# Side-chain swaps in a minibinder against a Ramlibacter RpiR-type helix-turn-helix domain

The starting design is a 67-residue minibinder that rests its second helix, the following loop and its third helix against an HTH rpiR-type domain-containing protein from Ramlibacter. All structures and changes in binding described here are computed rather than measured.

Target sequence: MLDRIRSMGPRLPPAERRVGELALKDPAAFSRWPVSEIAKRSGVSTPTVVRFCRSLGYDGLTDLKERLARMTSTEPPHGR

Starting design: GKINIDKRIEKKIIEKLKKYKSKKDKSEDEILEKGIILYFDLTGYKYENEEPDELFTKAIKKIIKKA

Here is the predicted structure of the unmutated complex.
Amino acid sequence: MLDRIRSMGPRLPPAERRVGELALKDPAAFSRWPVSEIAKRSGVSTPTVVRFCRSLGYDGLTDLKERLARMTSTEPPHGR
Amino acid sequence: GKINIDKRIEKKIIEKLKKYKSKKDKSEDEILEKGIILYFDLTGYKYENEEPDELFTKAIKKIIKKA
């Protein structure tokens, strides 16, 4: 995740870049905050946070957080 | 006008949100996020920096209220 943010950051629209900067500054907090808190702290809208996640290849913030949790666990989700 | 969401798309979003909201432990933030994701998925919408995101978010919240 962080490596992808660093590599893609300069290519993102300015508003999405602000979200990426927040993620790089405090990754632990970023992974714990709900979408509205990330939007507020980044100075962007909630749709912008969702677009940021989709630019990185995730459906949204919830998907990104779930994938991060699965990287520390091998238990597959059932029922999609 | 403003943010006009196609009624066919709106109906599909409402249907999917009802199923999503019936799951336990879904916060208001998660429901809002899901509504935005569904809109993007169903429309292929590229939401650039040219429109107020607040109007779009308000439109999604209105759809969520109907669900």
């Amino acid at each position: 995740m962080l490596d992808r943010i660093r590599s893609m950051g300069p290519r993102l629209p300015p508003a999405e870049r602000r979200v990426g900067e927040l993620a790089l500054k405090d990754p632990a907090a970023f992974s714990r905050w709900p979408v509205s808190e990330i939007a507020k702290r980044s100075g962007v809208s909630t749709p912008t946070v969702v677009r940021f996640c989709r630019s990185l290849g995730y459906d949204g913030l919830t998907d990104l957080k779930e994938r991060l949790a699965r990287m520390t666990s091998t238990e597959p989700p059932h029922g999609r | 006008g403003k943010i006009n969401i196609d009624k066919r798309i709106e109906k599909k979003i409402i249907e999917k949100l009802k199923k999503y909201k019936s799951k336990k432990d879904k916060s208001e933030d998660e429901i809002l996020e899901k509504g935005i994701i569904l809109y993007f998925d169903l429309t292929g919408y590229k939401y650039e920096n040219e429109e107020p995101d607040e109007l779009f978010t308000k439109a999604i919240k209105k759809i969520i209220k109907k669900a």

At one end of binder helix 2, Asp29 hydrogen-bonds to target Ser36, and Glu33 to target Leu61 and Thr62. Leu32, Ile36 and Phe40 together cover target Thr46, Pro47 and Val50, and Asp41 forms a salt bridge with target Arg54. From helix 3, Asp53 engages target Ser45, Thr48 and Arg51, while Phe56 lies against target Pro47.

Each mutant is made from the best design so far, called the parent. Residues belong to the binder unless assigned to the target.

(1) This mutant has aspartate in place of Glu30, arginine in place of Glu33, valine in place of Ile37 and asparagine in place of Asp53. Of parent and mutant, the better predicted binder is by far the parent. The mutant cannot be placed reliably, so its contacts are unknown. Arginine cannot accept hydrogen bonds from the backbone of target Leu61 and Thr62 as glutamate can, and asparagine cannot form a salt bridge with target Arg51. Either could contribute.

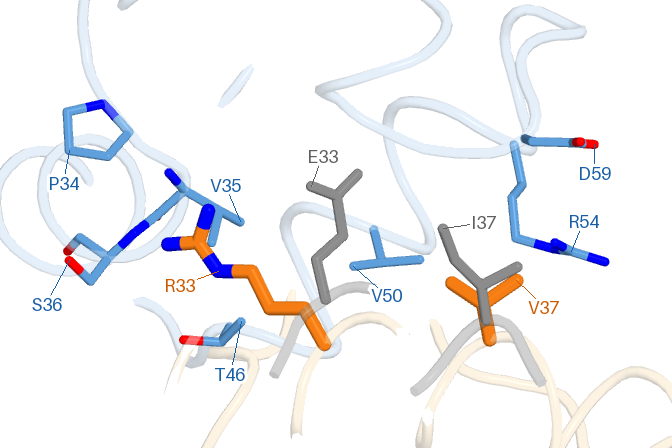
Arginine in place of Glu33 and valine in place of Ile37, overlaid on the parent's pose, with old side chains gray, new ones orange and target residues, including Val35, Val50 and Asp59, blue. Only one of the repeated predictions is pictured each time, with dashes for its possible hydrogen bonds; a bond that most other predictions lack is treated as absent in the text.

(2) Introducing tyrosine in place of Thr57 gives no appreciable shift in predicted binding, and the parent stays. Threonine only grazes target Pro47, whereas the ring rests on target Thr46 and Pro47. Asp53, however, loses its hold on target Ser45 and Pro47, which may cancel the gain.

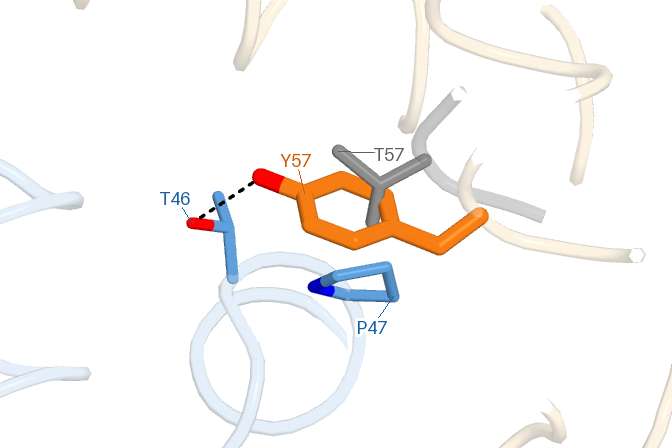
Tyrosine in place of Thr57, beside target Thr46 and Pro47.

(3) With aspartate in place of Glu50, predicted affinity stays near that of the parent, which is retained. Glutamate has no lasting contact with the target, and the shorter acid only brushes target Arg51, so little changes at the interface.

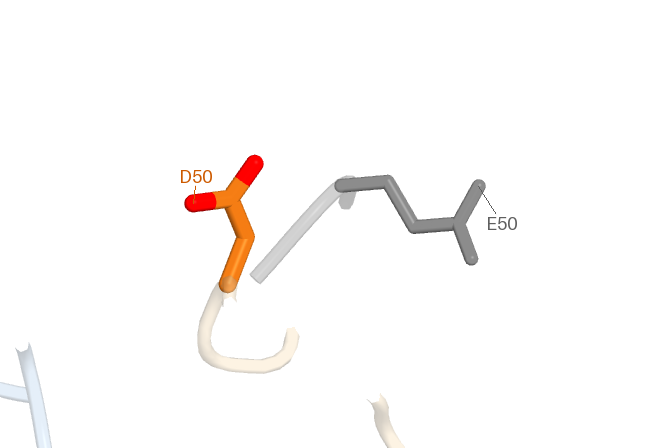
Aspartate in place of Glu50, with the parent overlaid on the mutant's pose and no target residue near enough to draw.

(4) Relative to the parent, histidine in place of Glu33, valine in place of Ile37 and aspartate in place of Asn49 seem to leave modelled complex formation unaffected. His33 gives up the bonds to target Thr62 but keeps one to the backbone of target Leu61 and settles against target Val35 and Gly60. Val37 and Asp49 make only glancing contacts. Asp29 gains a bond to the backbone of target Val35, while Asp53 loses its salt bridge. Gains and losses apparently balance, and the swaps are not kept.

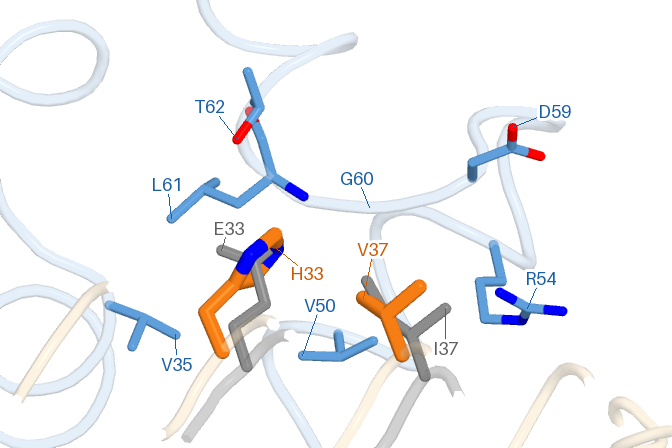
Histidine in place of Glu33 and valine in place of Ile37, near target Val35, Asp59, Leu61 and Thr62.

(5) Binding is evaluated for aspartate in place of Tyr47, proline in place of Glu48, aspartate in place of Glu50 and valine in place of Phe56, which together are predicted to help. Pro48 takes over from Tyr47 in lying against target Arg51, and Tyr45 gains a hydrogen bond to that arginine. Val56 loses the contact that phenylalanine makes with target Pro47, and Asp50 has no steady partner. A stiffer, well-fitted loop may explain the gain, although no swap can be credited alone. All four pass into the new parent.

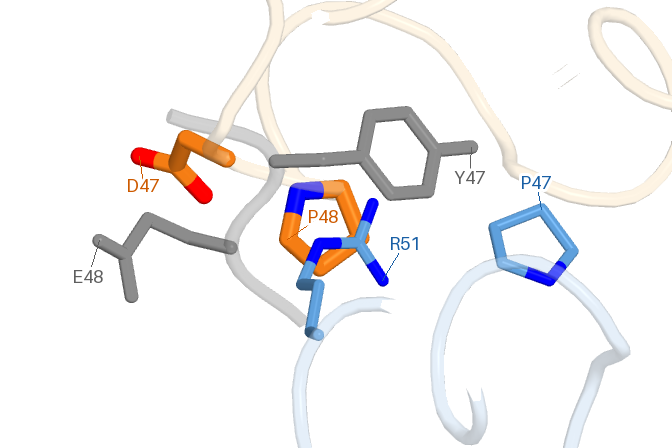
Proline in place of Glu48 and aspartate in place of Tyr47, with target Pro47 and Arg51.

(6) Between the parent and a mutant with tyrosine in place of Leu32 and tryptophan in place of Asp53, the better predicted binder is the parent. Tyr32 meets target Thr46 as leucine does. Trp53 covers target Ser45, Pro47 and Arg51 but forfeits the aspartate's hydrogen bonds and salt bridge. Bulk is probably a poor substitute for polar bonding here, though Tyr32 may share the blame.

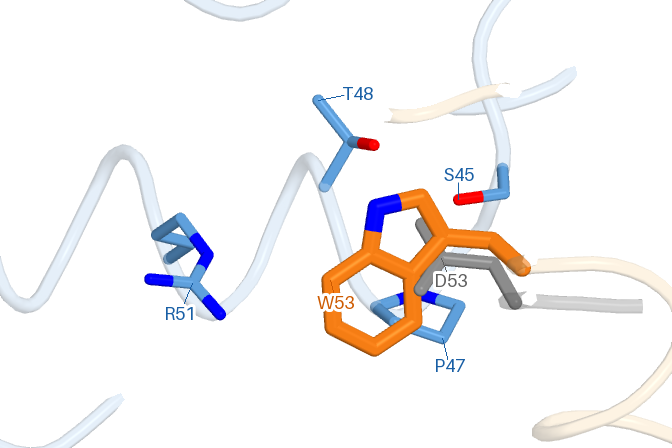
Tryptophan in place of Asp53, with target Ser45, Pro47, Thr48 and Arg51.

(7) Introducing arginine in place of Asp29, lysine in place of Glu33 and glutamate in place of Lys46 brings a steep decline in predicted binding, and no dependable model of the complex emerges. In the parent, Asp29 and Glu33 both bond to the target's backbone, and the main chain of Lys46 bonds to target Arg51. Backbone amides near the start of a helix suit carboxylates, so the two new positive charges are plausible causes. The parent is retained.

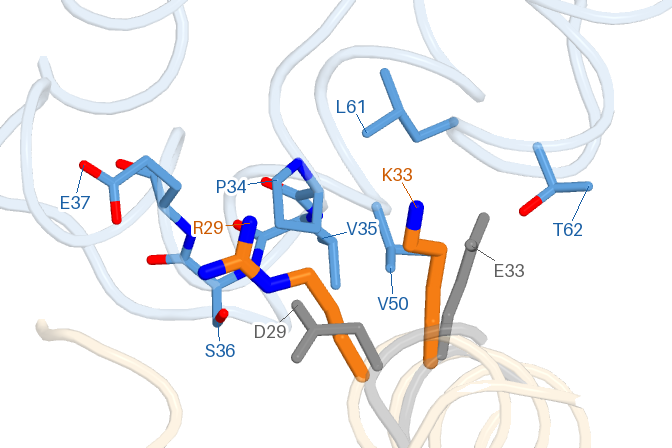
Lysine in place of Glu33 and arginine in place of Asp29, overlaid on the parent's pose near target Val35, Ser36, Leu61 and Thr62.

(8) With arginine in place of Glu33, lysine in place of Ile36, asparagine in place of Asp41 and valine in place of Tyr45, predicted affinity falls far below the parent's, and the mutant is dropped. Its position on the target is uncertain. Besides removing the Glu33 carboxylate, it puts a charge where Ile36 fits against target Thr46, Pro47 and Val50. Burying lysine on that largely nonpolar surface is likely to be costly, but the effects cannot be separated.

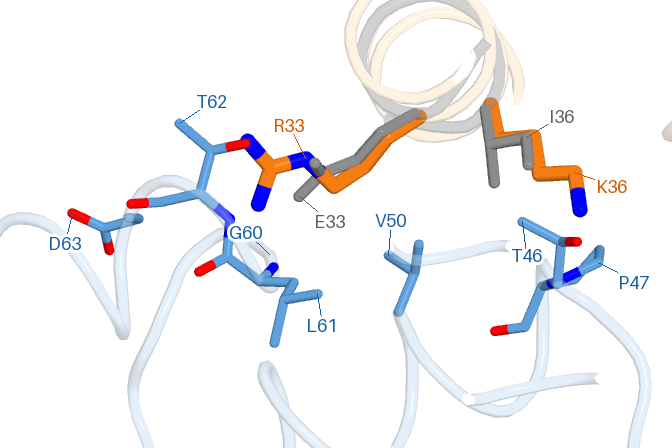
Arginine in place of Glu33 and lysine in place of Ile36, overlaid on the parent's pose near target Thr46, Pro47, Val50, Leu61 and Thr62.

(9) Relative to the parent, leucine in place of Asp29, tyrosine in place of Ile36, arginine in place of Ile37 and glutamine in place of Tyr45 seem to strongly disfavor modelled complex formation. No trustworthy arrangement is found, so the reasons are conjectural. The leucine side chain cannot hydrogen-bond to target Ser36, tyrosine may overfill the isoleucine's space, and Arg37 may be repelled by target Arg54. None is kept.

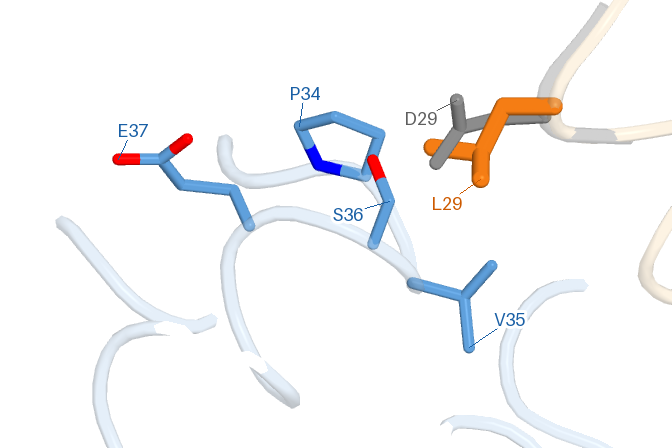
Leucine in place of Asp29, overlaid on the parent's pose beside target Pro34, Val35, Ser36 and Glu37.

(10) Binding is evaluated for tyrosine in place of Asp41, which is predicted to hurt it. The salt bridge to target Arg54 disappears, and the ring finds no stable contact in return. This single swap suggests that a polar partner for that arginine matters, and the parent stands.

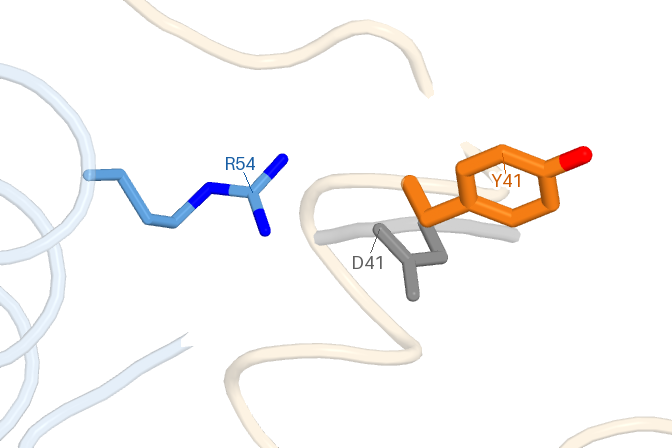
Tyrosine in place of Asp41, with target Arg54.

(11) Of the parent and the mutant with glutamine in place of Glu30, neither is clearly the better predicted binder. Both side chains only skim target Thr62, so the charge here appears to matter little. Glu30 stays.

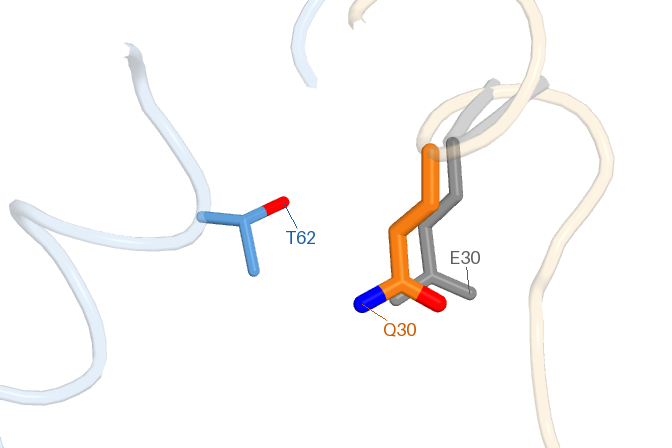
Glutamine in place of Glu30, with target Thr62.

(12) Introducing tyrosine in place of Thr57, now on the parent from mutant 5, improves predicted binding. Tyr57 lies against target Pro47, and Val56 comes into contact with it too. Tyr45 loses its bond to target Arg51, and Asp53 releases target Ser45 but, unlike in mutant 2, stays against target Pro47. The ring may be more useful beside valine than beside the bulkier Phe56, although the two parents also differ elsewhere. Tyr57 is carried forward.

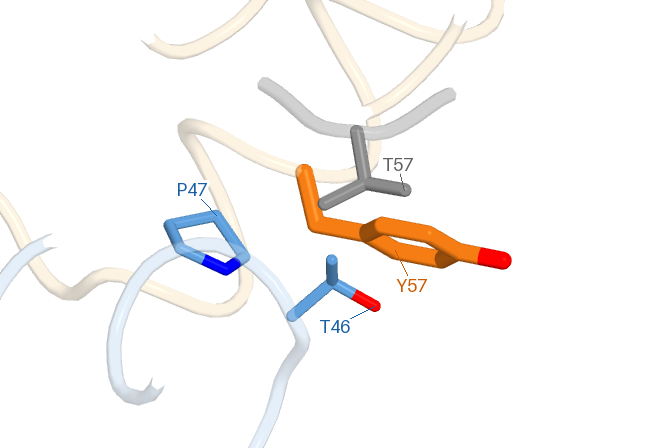
Tyrosine in place of Thr57, shown with target Thr46 and Pro47.

(13) With aspartate in place of Lys46, serine in place of Asp53 and methionine in place of Glu54, predicted affinity rises above the parent's. Ser53 trades the salt bridge with target Arg51 for a hydrogen bond and leaves target Pro47 and Thr48. Met54 rests on target Ser45, which glutamate scarcely reaches. The main-chain bond to target Arg51 moves from position 46 to Asp47, while Pro48 now meets target Pro13 and Asp50 meets target Val44. The smaller serine may let this segment settle closer, but the gain belongs to the set, which becomes the parent.

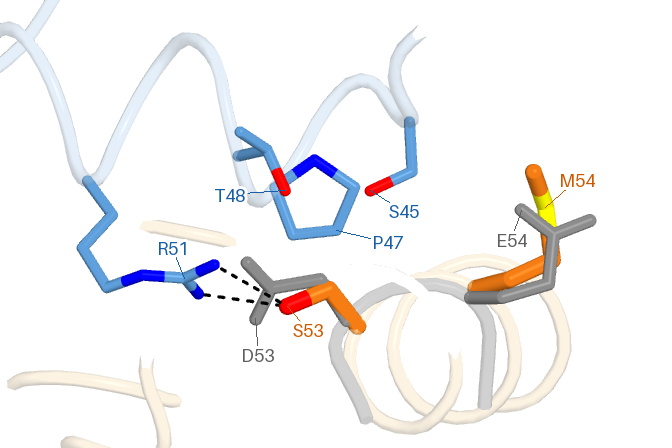
Serine in place of Asp53 and methionine in place of Glu54, with target Ser45, Pro47, Thr48 and Arg51.

(14) Relative to the parent, phenylalanine in place of Glu33 seems to disfavor modelled complex formation severely, leaving no credible bound structure. Glu33 hydrogen-bonds to target Leu61 and Thr62, which a phenyl ring cannot do. Because histidine is tolerated in mutant 4, the likely need is for hydrogen bonding rather than strictly for negative charge. Glu33 is retained.

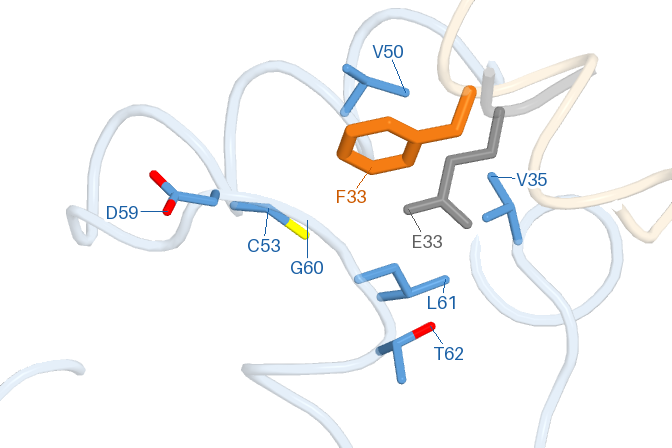
Phenylalanine in place of Glu33, near target Val35, Gly60, Leu61 and Thr62.

(15) Binding is evaluated for glutamate in place of Asp29, methionine in place of Phe40 and aspartate in place of Ser53, which together are predicted to weaken it greatly. Glu29 keeps the bonds to target Ser36 but no longer rests on target Val35, and Met40 lacks the ring's contact with target Arg54. Asp53 regains its salt bridge and its bonding to target Thr48, yet Asp50 loses target Val44 and Ser45. The two aspartates may compete for one polar site, and the reduced packing may add to the cost. The parent is unchanged.

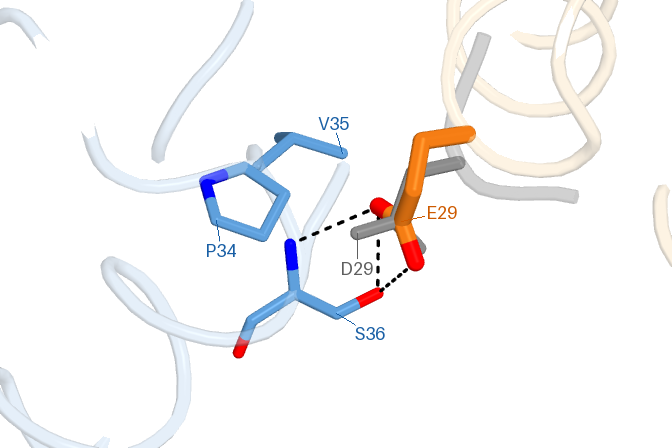
Glutamate in place of Asp29, with target Pro34, Val35 and Ser36.

(16) Between the parent and a mutant with asparagine in place of Asp41 and lysine in place of Pro52, the better predicted binder is the mutant. Asn41 holds target Arg54 by a hydrogen bond instead of a salt bridge, and Ile37 regains its packing against target Asp59. Neither proline nor lysine at position 52 has a steady target contact. The contacts do not clearly explain the gain, and both swaps are kept.

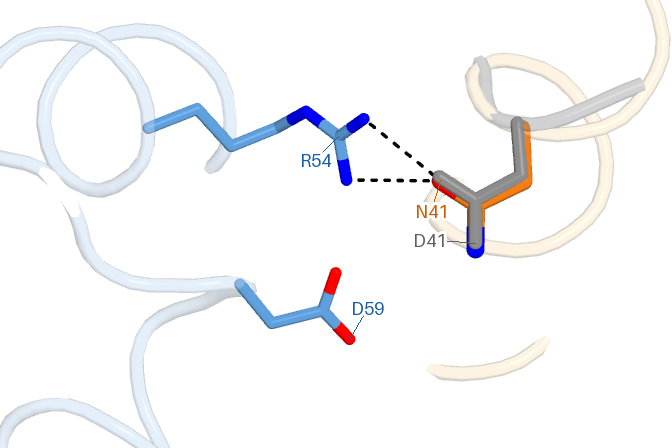
Asparagine in place of Asp41, with target Arg54 and Asp59.

Mutant 16 is the best design overall and is predicted to bind far better than the starting design. It accumulates the swaps of mutants 5, 12, 13 and 16, and its interface is modelled with confidence.

Final design: GKINIDKRIEKKIIEKLKKYKSKKDKSEDEILEKGIILYFNLTGYDDPNDEKSMLVYKAIKKIIKKA

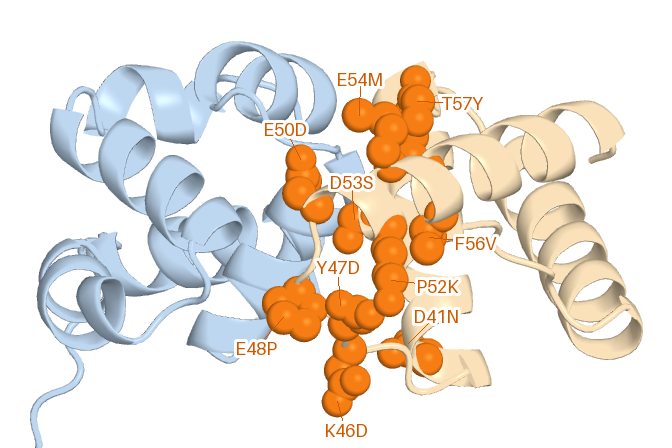
The whole final complex, with the target pale blue, the binder pale orange and side chains that differ from the start as orange spheres.

The predictions favor a binder whose helix 2 sets hydrogen-bond acceptors on either side of a hydrophobic strip. Asp29 serves target Ser36, Glu33 serves target Leu61 and Thr62, and asparagine or aspartate at position 41 serves target Arg54. Leu32, Ile36 and Phe40 cover target Thr46, Pro47 and Val50, supported from helix 3 by Val56 and Tyr57. Around the loop, the favored combination has Pro48 against target Pro13, Asp50 bonded to target Ser45 and Thr48, Met54 against target Ser45, and both Ser53 and the Asp47 backbone bonded to target Arg51.

The clearest things to avoid, each tested alone, are phenylalanine at position 33 and tyrosine at 41. Combined swaps argue more tentatively against positive charge at 29, 33, 36 or 37, leucine at 29, large rings at 36 or 53, and a return to aspartate at 53 once Asp50 occupies the neighboring polar site.